Side-chain replacements in a nanobody against a helix-turn-helix protein

The target was a helix-turn-helix domain-containing protein from Micrococcaceae, or possibly one domain of it: MIVKHIKSDTPPTLPLWPDAAHELGIGRSTAYELVRTNQFPIRVLRLGKKILVSRADLNRYLGIDPDHAA

The starting binder was a nanobody of 118 residues, numbered sequentially rather than by an antibody scheme: QVQLQESGGGLVQAGGSLRLSCAASGSTSSILVMGWYRQAPGKEREFVAAIVLNGNTYYADSVKGRFTISRDNAKNTVYLQMNSLKPEDTAVYYCAVTLTGPGGKRYWGQGTQVTVSS

Folding the sequences together gives this model.
């Protein structure tokens, strides 16, 4: 792997709550209900009791991923 | 299915303003994100702005401070206020909506032409 020029420590995943939910503009109970009912619009990763979302998938869903828009 | 109708495009002089509208109809209860994209001749379509149901907004760097996205949830309509227009803003502007639910389906409008003359 060639090291990127990026100096940021931006994580490749973020928690469903509060991080992903806040970016999607949904409340806590709505976020967990959508996951519980398999209606969340982005795939989730489960790590024990933690629910995570990919940064790349979130950006693609929001429509702000330059590579996807191309 | 969702249908989108853009309006408000046209010809404007540099430094001027336009306001785009996009009304969504059909199965609109699942719309979470509404946004604007643009494509100039010979270029790839690019992101302009997006607004989430709760009012959170996102902007391309090239339009920050000049464009403002807003939505009226009761009318399922998204707006793009474009101020301080430049000739490089000339493009076909497309409305898009993204639904909740698995896969996050996105629907596109037909586009509206914005032409900024010098």
């Amino acid at each position: 792997m060639i090291v990127k020029h990026i100096k940021s420590d931006t994580p490749p995943t973020l928690p469903l709550w509060p991080d992903a939910a806040h970016e999607l503009g949904i409340g806590r109970s709505t976020a967990y209900e959508l996951v519980r009912t398999n209606q969340f619009p982005i795939r989730v990763l489960r790590l024990g009791k933690k629910i995570l979302v990919s940064r790349a998938d979130l950006n693609r869903y929001l429509g702000i991923d330059p590579d996807h828009a191309a | 299915q969702v249908q989108l109708q853009e309006s408000g495009g046209g010809l404007v002089q540099a430094g001027g303003s336009l306001r785009l509208s996009c009304a969504a109809s059909g199965s609109t209860s699942s719309i979470l994100v509404m946004g604007w994209y643009r494509q100039a001749p010979g270029k790839e379509r690019e992101f302009v702005a997006a607004i989430v149901l709760n009012g959170n907004t996102y902007y391309a760097d090239s339009v920050k401070g000049r464009f403002t996205i807003s939505r009226d949830n009761a009318k399922n309509t998204v707006y793009l206020q474009m101020n301080s227009l430049k000739p490089e803003d000339t493009a076909v502007y497309y409305c898009a909506v993204t639904l909740t639910g698995p896969g996050g389906k996105r629907y596109w409008g037909q586009g509206t032409q914005v032409t900024v003359s010098s």

The starting site comprised the target's helical residues H22–L24 and R60–L62, together with loop residues G25, Q39, G63 and I64. The binder's CDR1 lay against target L24 and Y61, CDR2 ran along H22–G25 and reached L62 and I64, and CDR3 met Q39, R60 and Y61. Framework residues Y37 and F47 covered the target's G63–I64 segment. All structures and binding outcomes described here were computed, and none was measured. Each variant was made from, and compared with, the best design up to that point, termed the incumbent.

The L99D variant was predicted to bind more weakly than the starting design. Binder L99, in CDR3, had hydrogen-bonded through its backbone to target Y61, whereas the aspartate variant could not be docked reliably. Since aspartate offers the same backbone groups, the cost may have lain in an altered loop conformation.

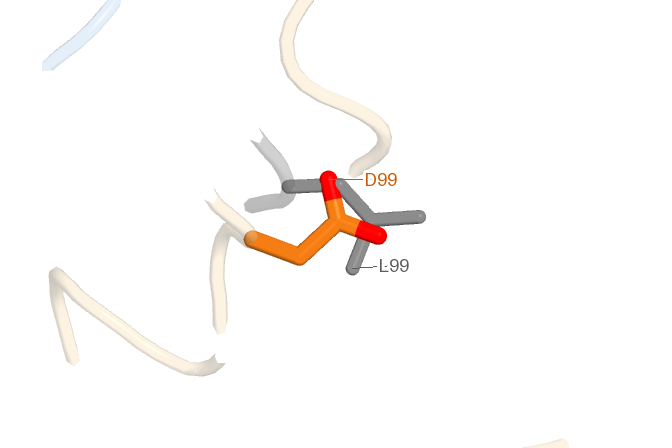
The L99D replacement, with no target residue near enough to draw; close-ups show the old side chain in gray, the new one in orange and target residues in blue. The close-ups each come from a single predicted structure, whose polar contacts are dashed; the description keeps to bonds found in a majority of the models.

With V33S in CDR1, predicted binding stayed about level, and the incumbent stood. The valine had rested against target Y61, while the serine hydrogen-bonded to the backbone of target L62 in a shifted pose. Binder Y37 and R106 gained a backbone hydrogen bond and a salt bridge, respectively, with target D65, but binder F47, Y58 and L99 lost their contacts with target G63, L62 and Y61, in that order. These gains and losses apparently cancelled.

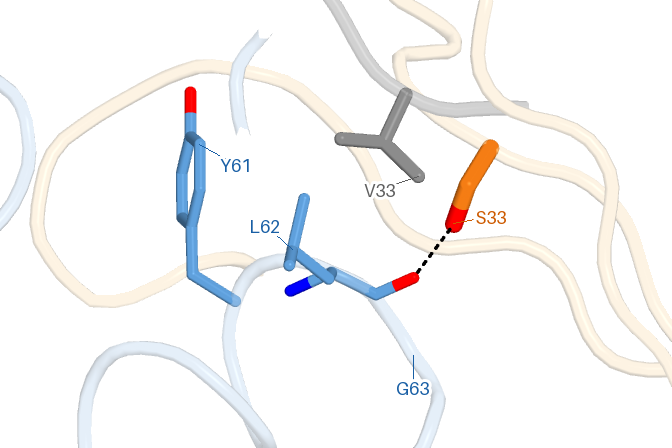
V33S beside target Y61, L62 and G63.

Against the incumbent, T100D ranked lower for predicted binding. Binder T100, in CDR3, had only grazed target P41 and Y61, yet aspartate left the complex without a dependable model. A charge was probably ill suited to these largely nonpolar neighbors.

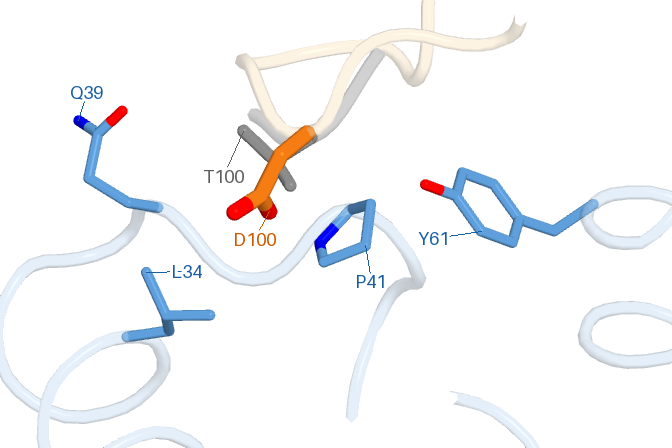
T100D superimposed on the earlier pose, with target L34, Q39, P41 and Y61.

When T100V was made, predicted affinity climbed, and the variant became the incumbent. Valine has nearly the shape of threonine, with a methyl in place of the hydroxyl, and it turned a marginal contact into packing against target L34. Together with the aspartate result, this suggested that the position preferred a hydrophobic side chain.

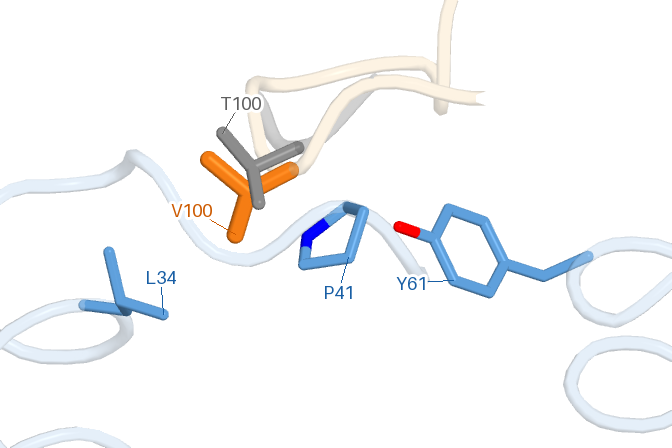
T100V with target L34, P41 and Y61.

The predicted effect of V33W on binding was detrimental. In the incumbent, binder V33 sat against both Y61 and L62 of the target, and with tryptophan no credible pose emerged. A space that had accepted valine or serine was probably too small for an indole ring.

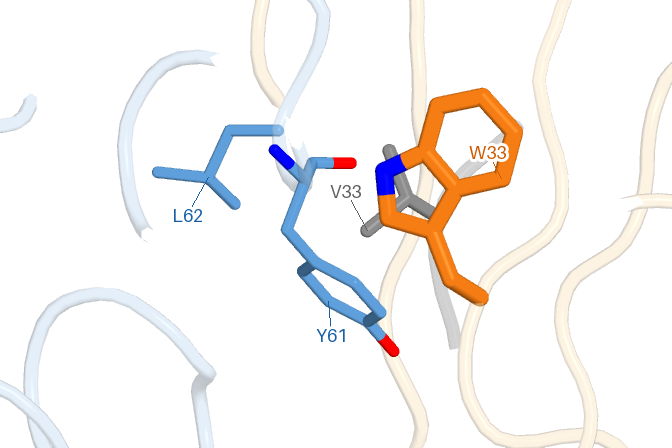
V33W beside target Y61 and L62.

Y58P counted as a large loss in modelled binding. This CDR2 tyrosine had linked two parts of the site, hydrogen-bonding to the backbone of target E23 while lying against L62 and I64. Proline could supply neither the hydroxyl nor the aromatic surface, and the variant's placement was uncertain.

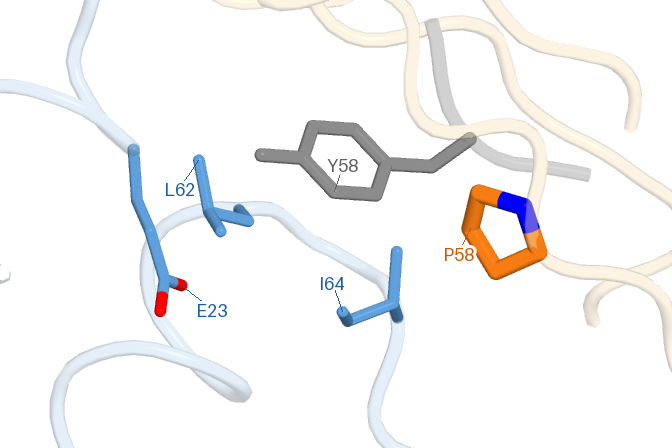
Y58P with target E23, L62 and I64.

The Y58V variant was also predicted to bind far more weakly, again without a reliable pose. Valine suits a β-strand and is hydrophobic, so proline's backbone constraint was unlikely to be the whole explanation. Both results pointed to the tyrosine's reach toward target E23, L62 and I64, although they did not separate the roles of ring and hydroxyl.

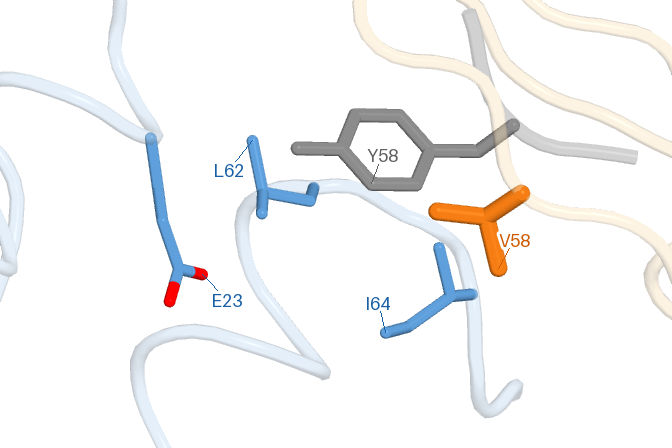
Y58V with target E23, L62 and I64.

With T98G in place, predicted binding rose, and the replacement was carried forward alongside T100V. The CDR3 threonine had pressed against target Y61, whereas glycine hydrogen-bonded to that residue through its backbone. Binder L32 also gained contact with target P41, and binder V52 with target G25. Removing the side chain seemingly let the two surfaces settle closer together.

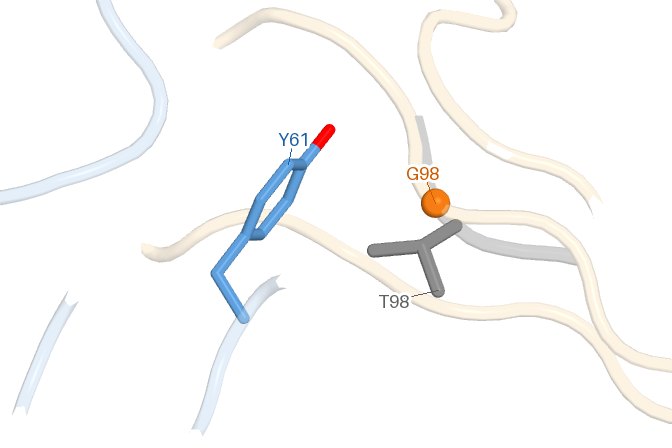
T98G next to target Y61.

N56D ranked above the incumbent in computed binding and took its place. The CDR2 asparagine had hydrogen-bonded to the backbone of target H22. Aspartate instead formed a salt bridge with target K4, hydrogen-bonded to the backbone of I2 and lay against both residues. Binder T57 paired its backbone with target I2, F47 met target I6, and Y37 gained a hydrogen bond to the target's L62 backbone. A complementary charge thus appeared to draw the target's N-terminal segment into the interface.

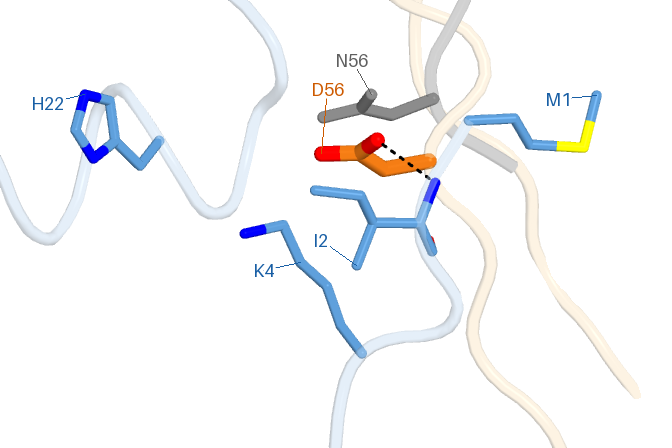
N56D with target M1, I2, K4 and H22.

When G101K was introduced in CDR3, predicted affinity slipped. The glycine had made a main-chain hydrogen bond with target Q39, but lysine only brushed Q39, F40 and P41. Binder L32 moved from target P41 to L24, and V100 recovered a contact with target L34 that had lapsed in the incumbent. The backbone pairing presumably depended on glycine's small size or flexibility.

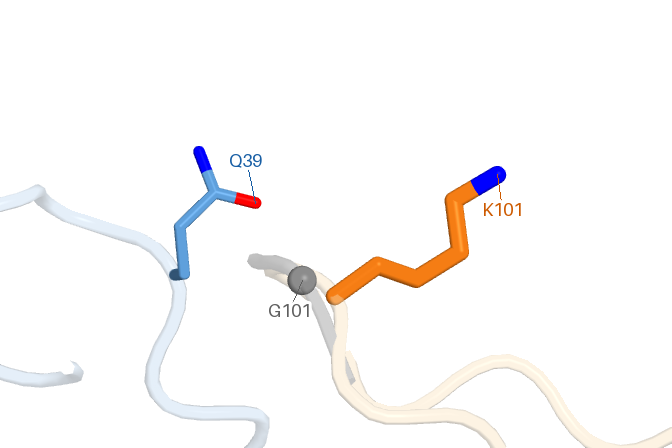
G101K beside target Q39.

The modelled effect of L53F was strongly detrimental. Binder L53, in CDR2, had been in only faint contact with target L24, G25 and I26, and phenylalanine yielded no trustworthy complex. The ring may have crowded this turn of the target, but so light a contact did not explain the size of the loss.

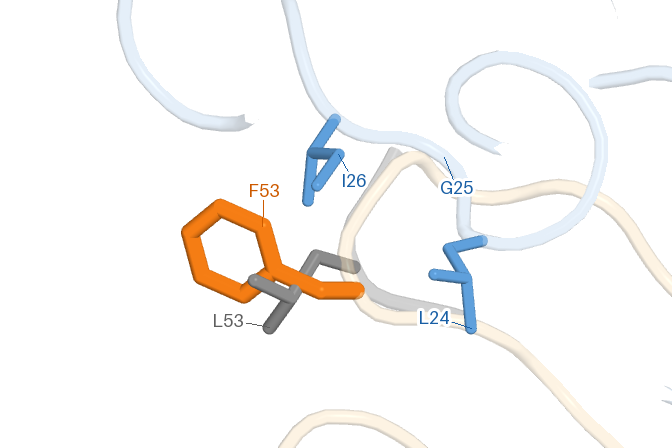
L53F superimposed on the earlier pose, with target L24, G25 and I26.

G55V amounted to a severe setback for predicted binding. The CDR2 glycine had scarcely reached target M1, and the valine variant found no convincing placement. The contacts offered little explanation, though a β-branched residue may have strained the turn leading into binder D56.

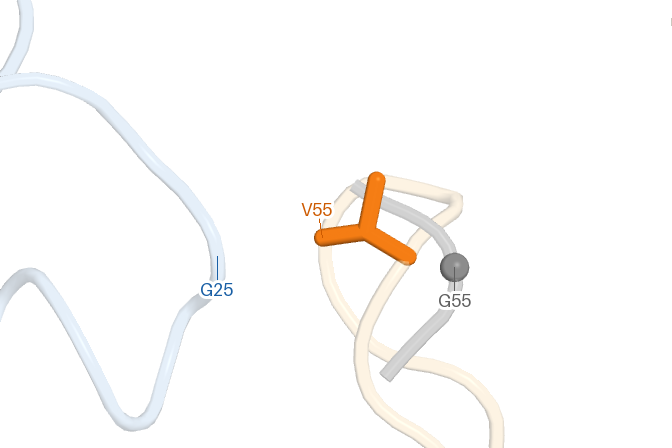
G55V superimposed on the earlier pose, near target G25.

The G104D variant was expected to bind far more weakly than the incumbent. Binder G104, in CDR3, had formed a main-chain hydrogen bond with target P41, and with aspartate no dependable pose remained. So close an approach probably left little room for a side chain, particularly a charged one.

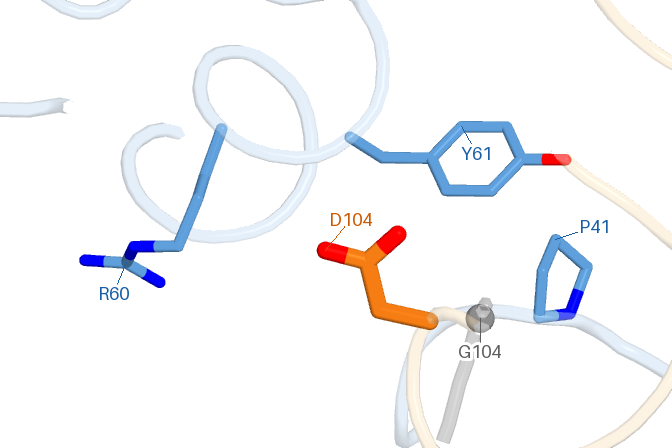
G104D with target P41, R60 and Y61.

With G98H in place, predicted binding fell steeply. The glycine's backbone had bonded to target Y61, whereas the histidine variant could not be positioned with any certainty. Glycine, threonine and histidine therefore ranked in inverse order of size, consistent with a narrow space beside the target's tyrosine.

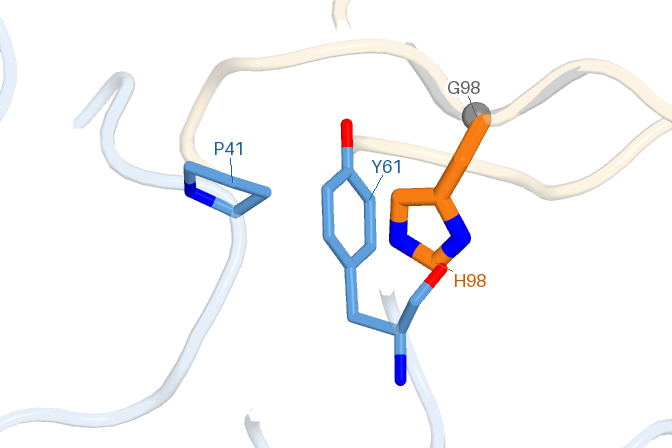
G98H superimposed on the earlier pose, with target P41 and Y61.

G101P ranked far below the incumbent for predicted binding, and its pose was unresolved. Proline restricts the backbone and lacks an amide hydrogen, and either property could have prevented the pairing that glycine made with target Q39. As with lysine, the result suggested that this stretch of CDR3 needed glycine's freedom.

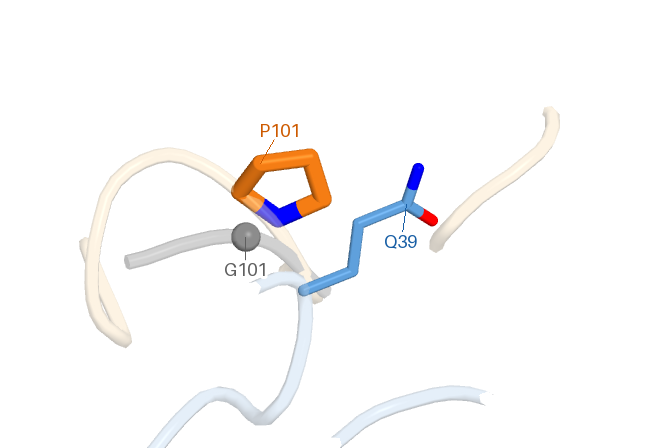
G101P beside target Q39.

When G55D was made, predicted affinity was roughly preserved, and the incumbent was retained. Aspartate packed against target M1, which glycine had hardly reached, while binder P102 lost its contact with target Q39. Position 55 could therefore accept a side chain. Aspartate adopts glycine-like turn conformations more readily than valine does, which may explain their different outcomes.

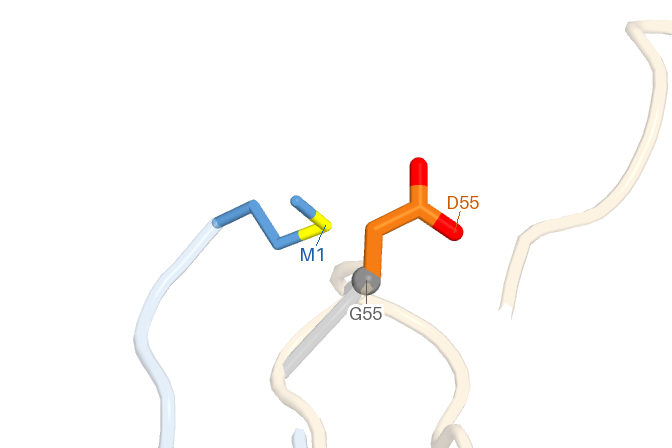
G55D next to target M1.

The predicted effect of S30L was favorable, and this variant became the incumbent. Neither serine nor leucine at this CDR1 position made a persistent contact with the target. Elsewhere, binder V100 regained target L34 and binder R106 packed against target Y61, while binder Y37 lost its bond to the target's L62 backbone. The benefit was presumably indirect, and the contacts did not show how it arose.

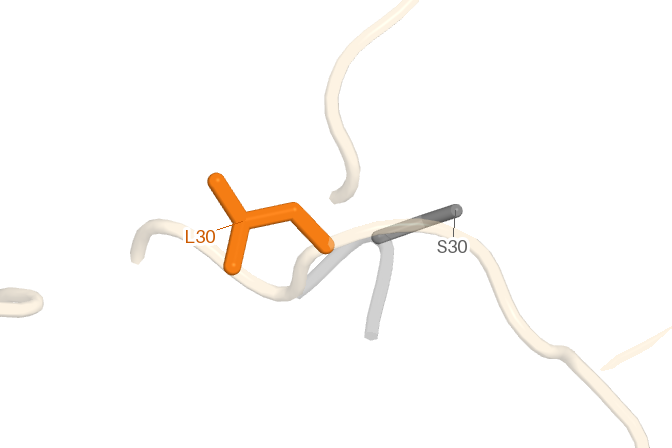
S30L, with no target residue near enough to draw.

The best design overall carried S30L+N56D+T98G+T100V, had a confidently modelled interface and was predicted to bind far better than the starting nanobody: QVQLQESGGGLVQAGGSLRLSCAASGSTSLILVMGWYRQAPGKEREFVAAIVLNGDTYYADSVKGRFTISRDNAKNTVYLQMNSLKPEDTAVYYCAVGLVGPGGKRYWGQGTQVTVSS

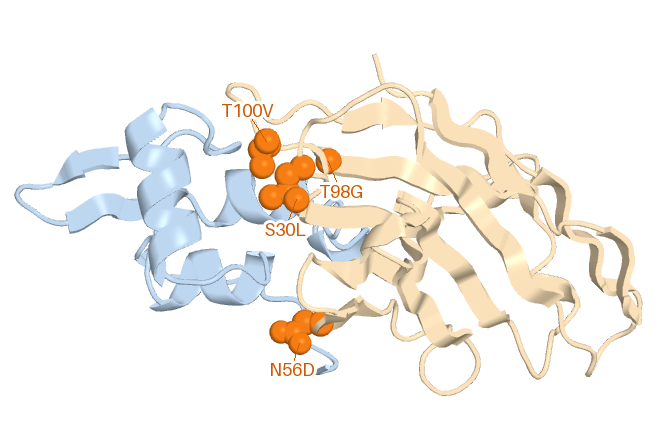
The final complex, with the target in pale blue, the binder in pale orange and the side chains that differ from the start as orange spheres.

Taken together, the predictions favored a binder that enclosed target Y61, using L32, V33 and R106 for packing and the backbone of residues 98 and 99 for hydrogen bonds. They favored glycine at binder position 98, leucine over aspartate at 99 and a small hydrophobic residue at 100, facing target L34. Glycines at 101 and 104 were preferred for main-chain pairing with target Q39 and P41. In CDR2, they favored tyrosine at 58, spanning target K4, I6, E23, L62 and I64, and an acidic residue at 56 opposite target K4, supported by backbone bonds from T57. Leucine at 30 helped without a steady contact of its own. The choices to avoid, on this computed evidence, were bulky rings at binder positions 33, 53 and 98, aspartate at 99, 100 and 104, lysine or proline at 101, valine at 55, and valine or proline in place of Y58.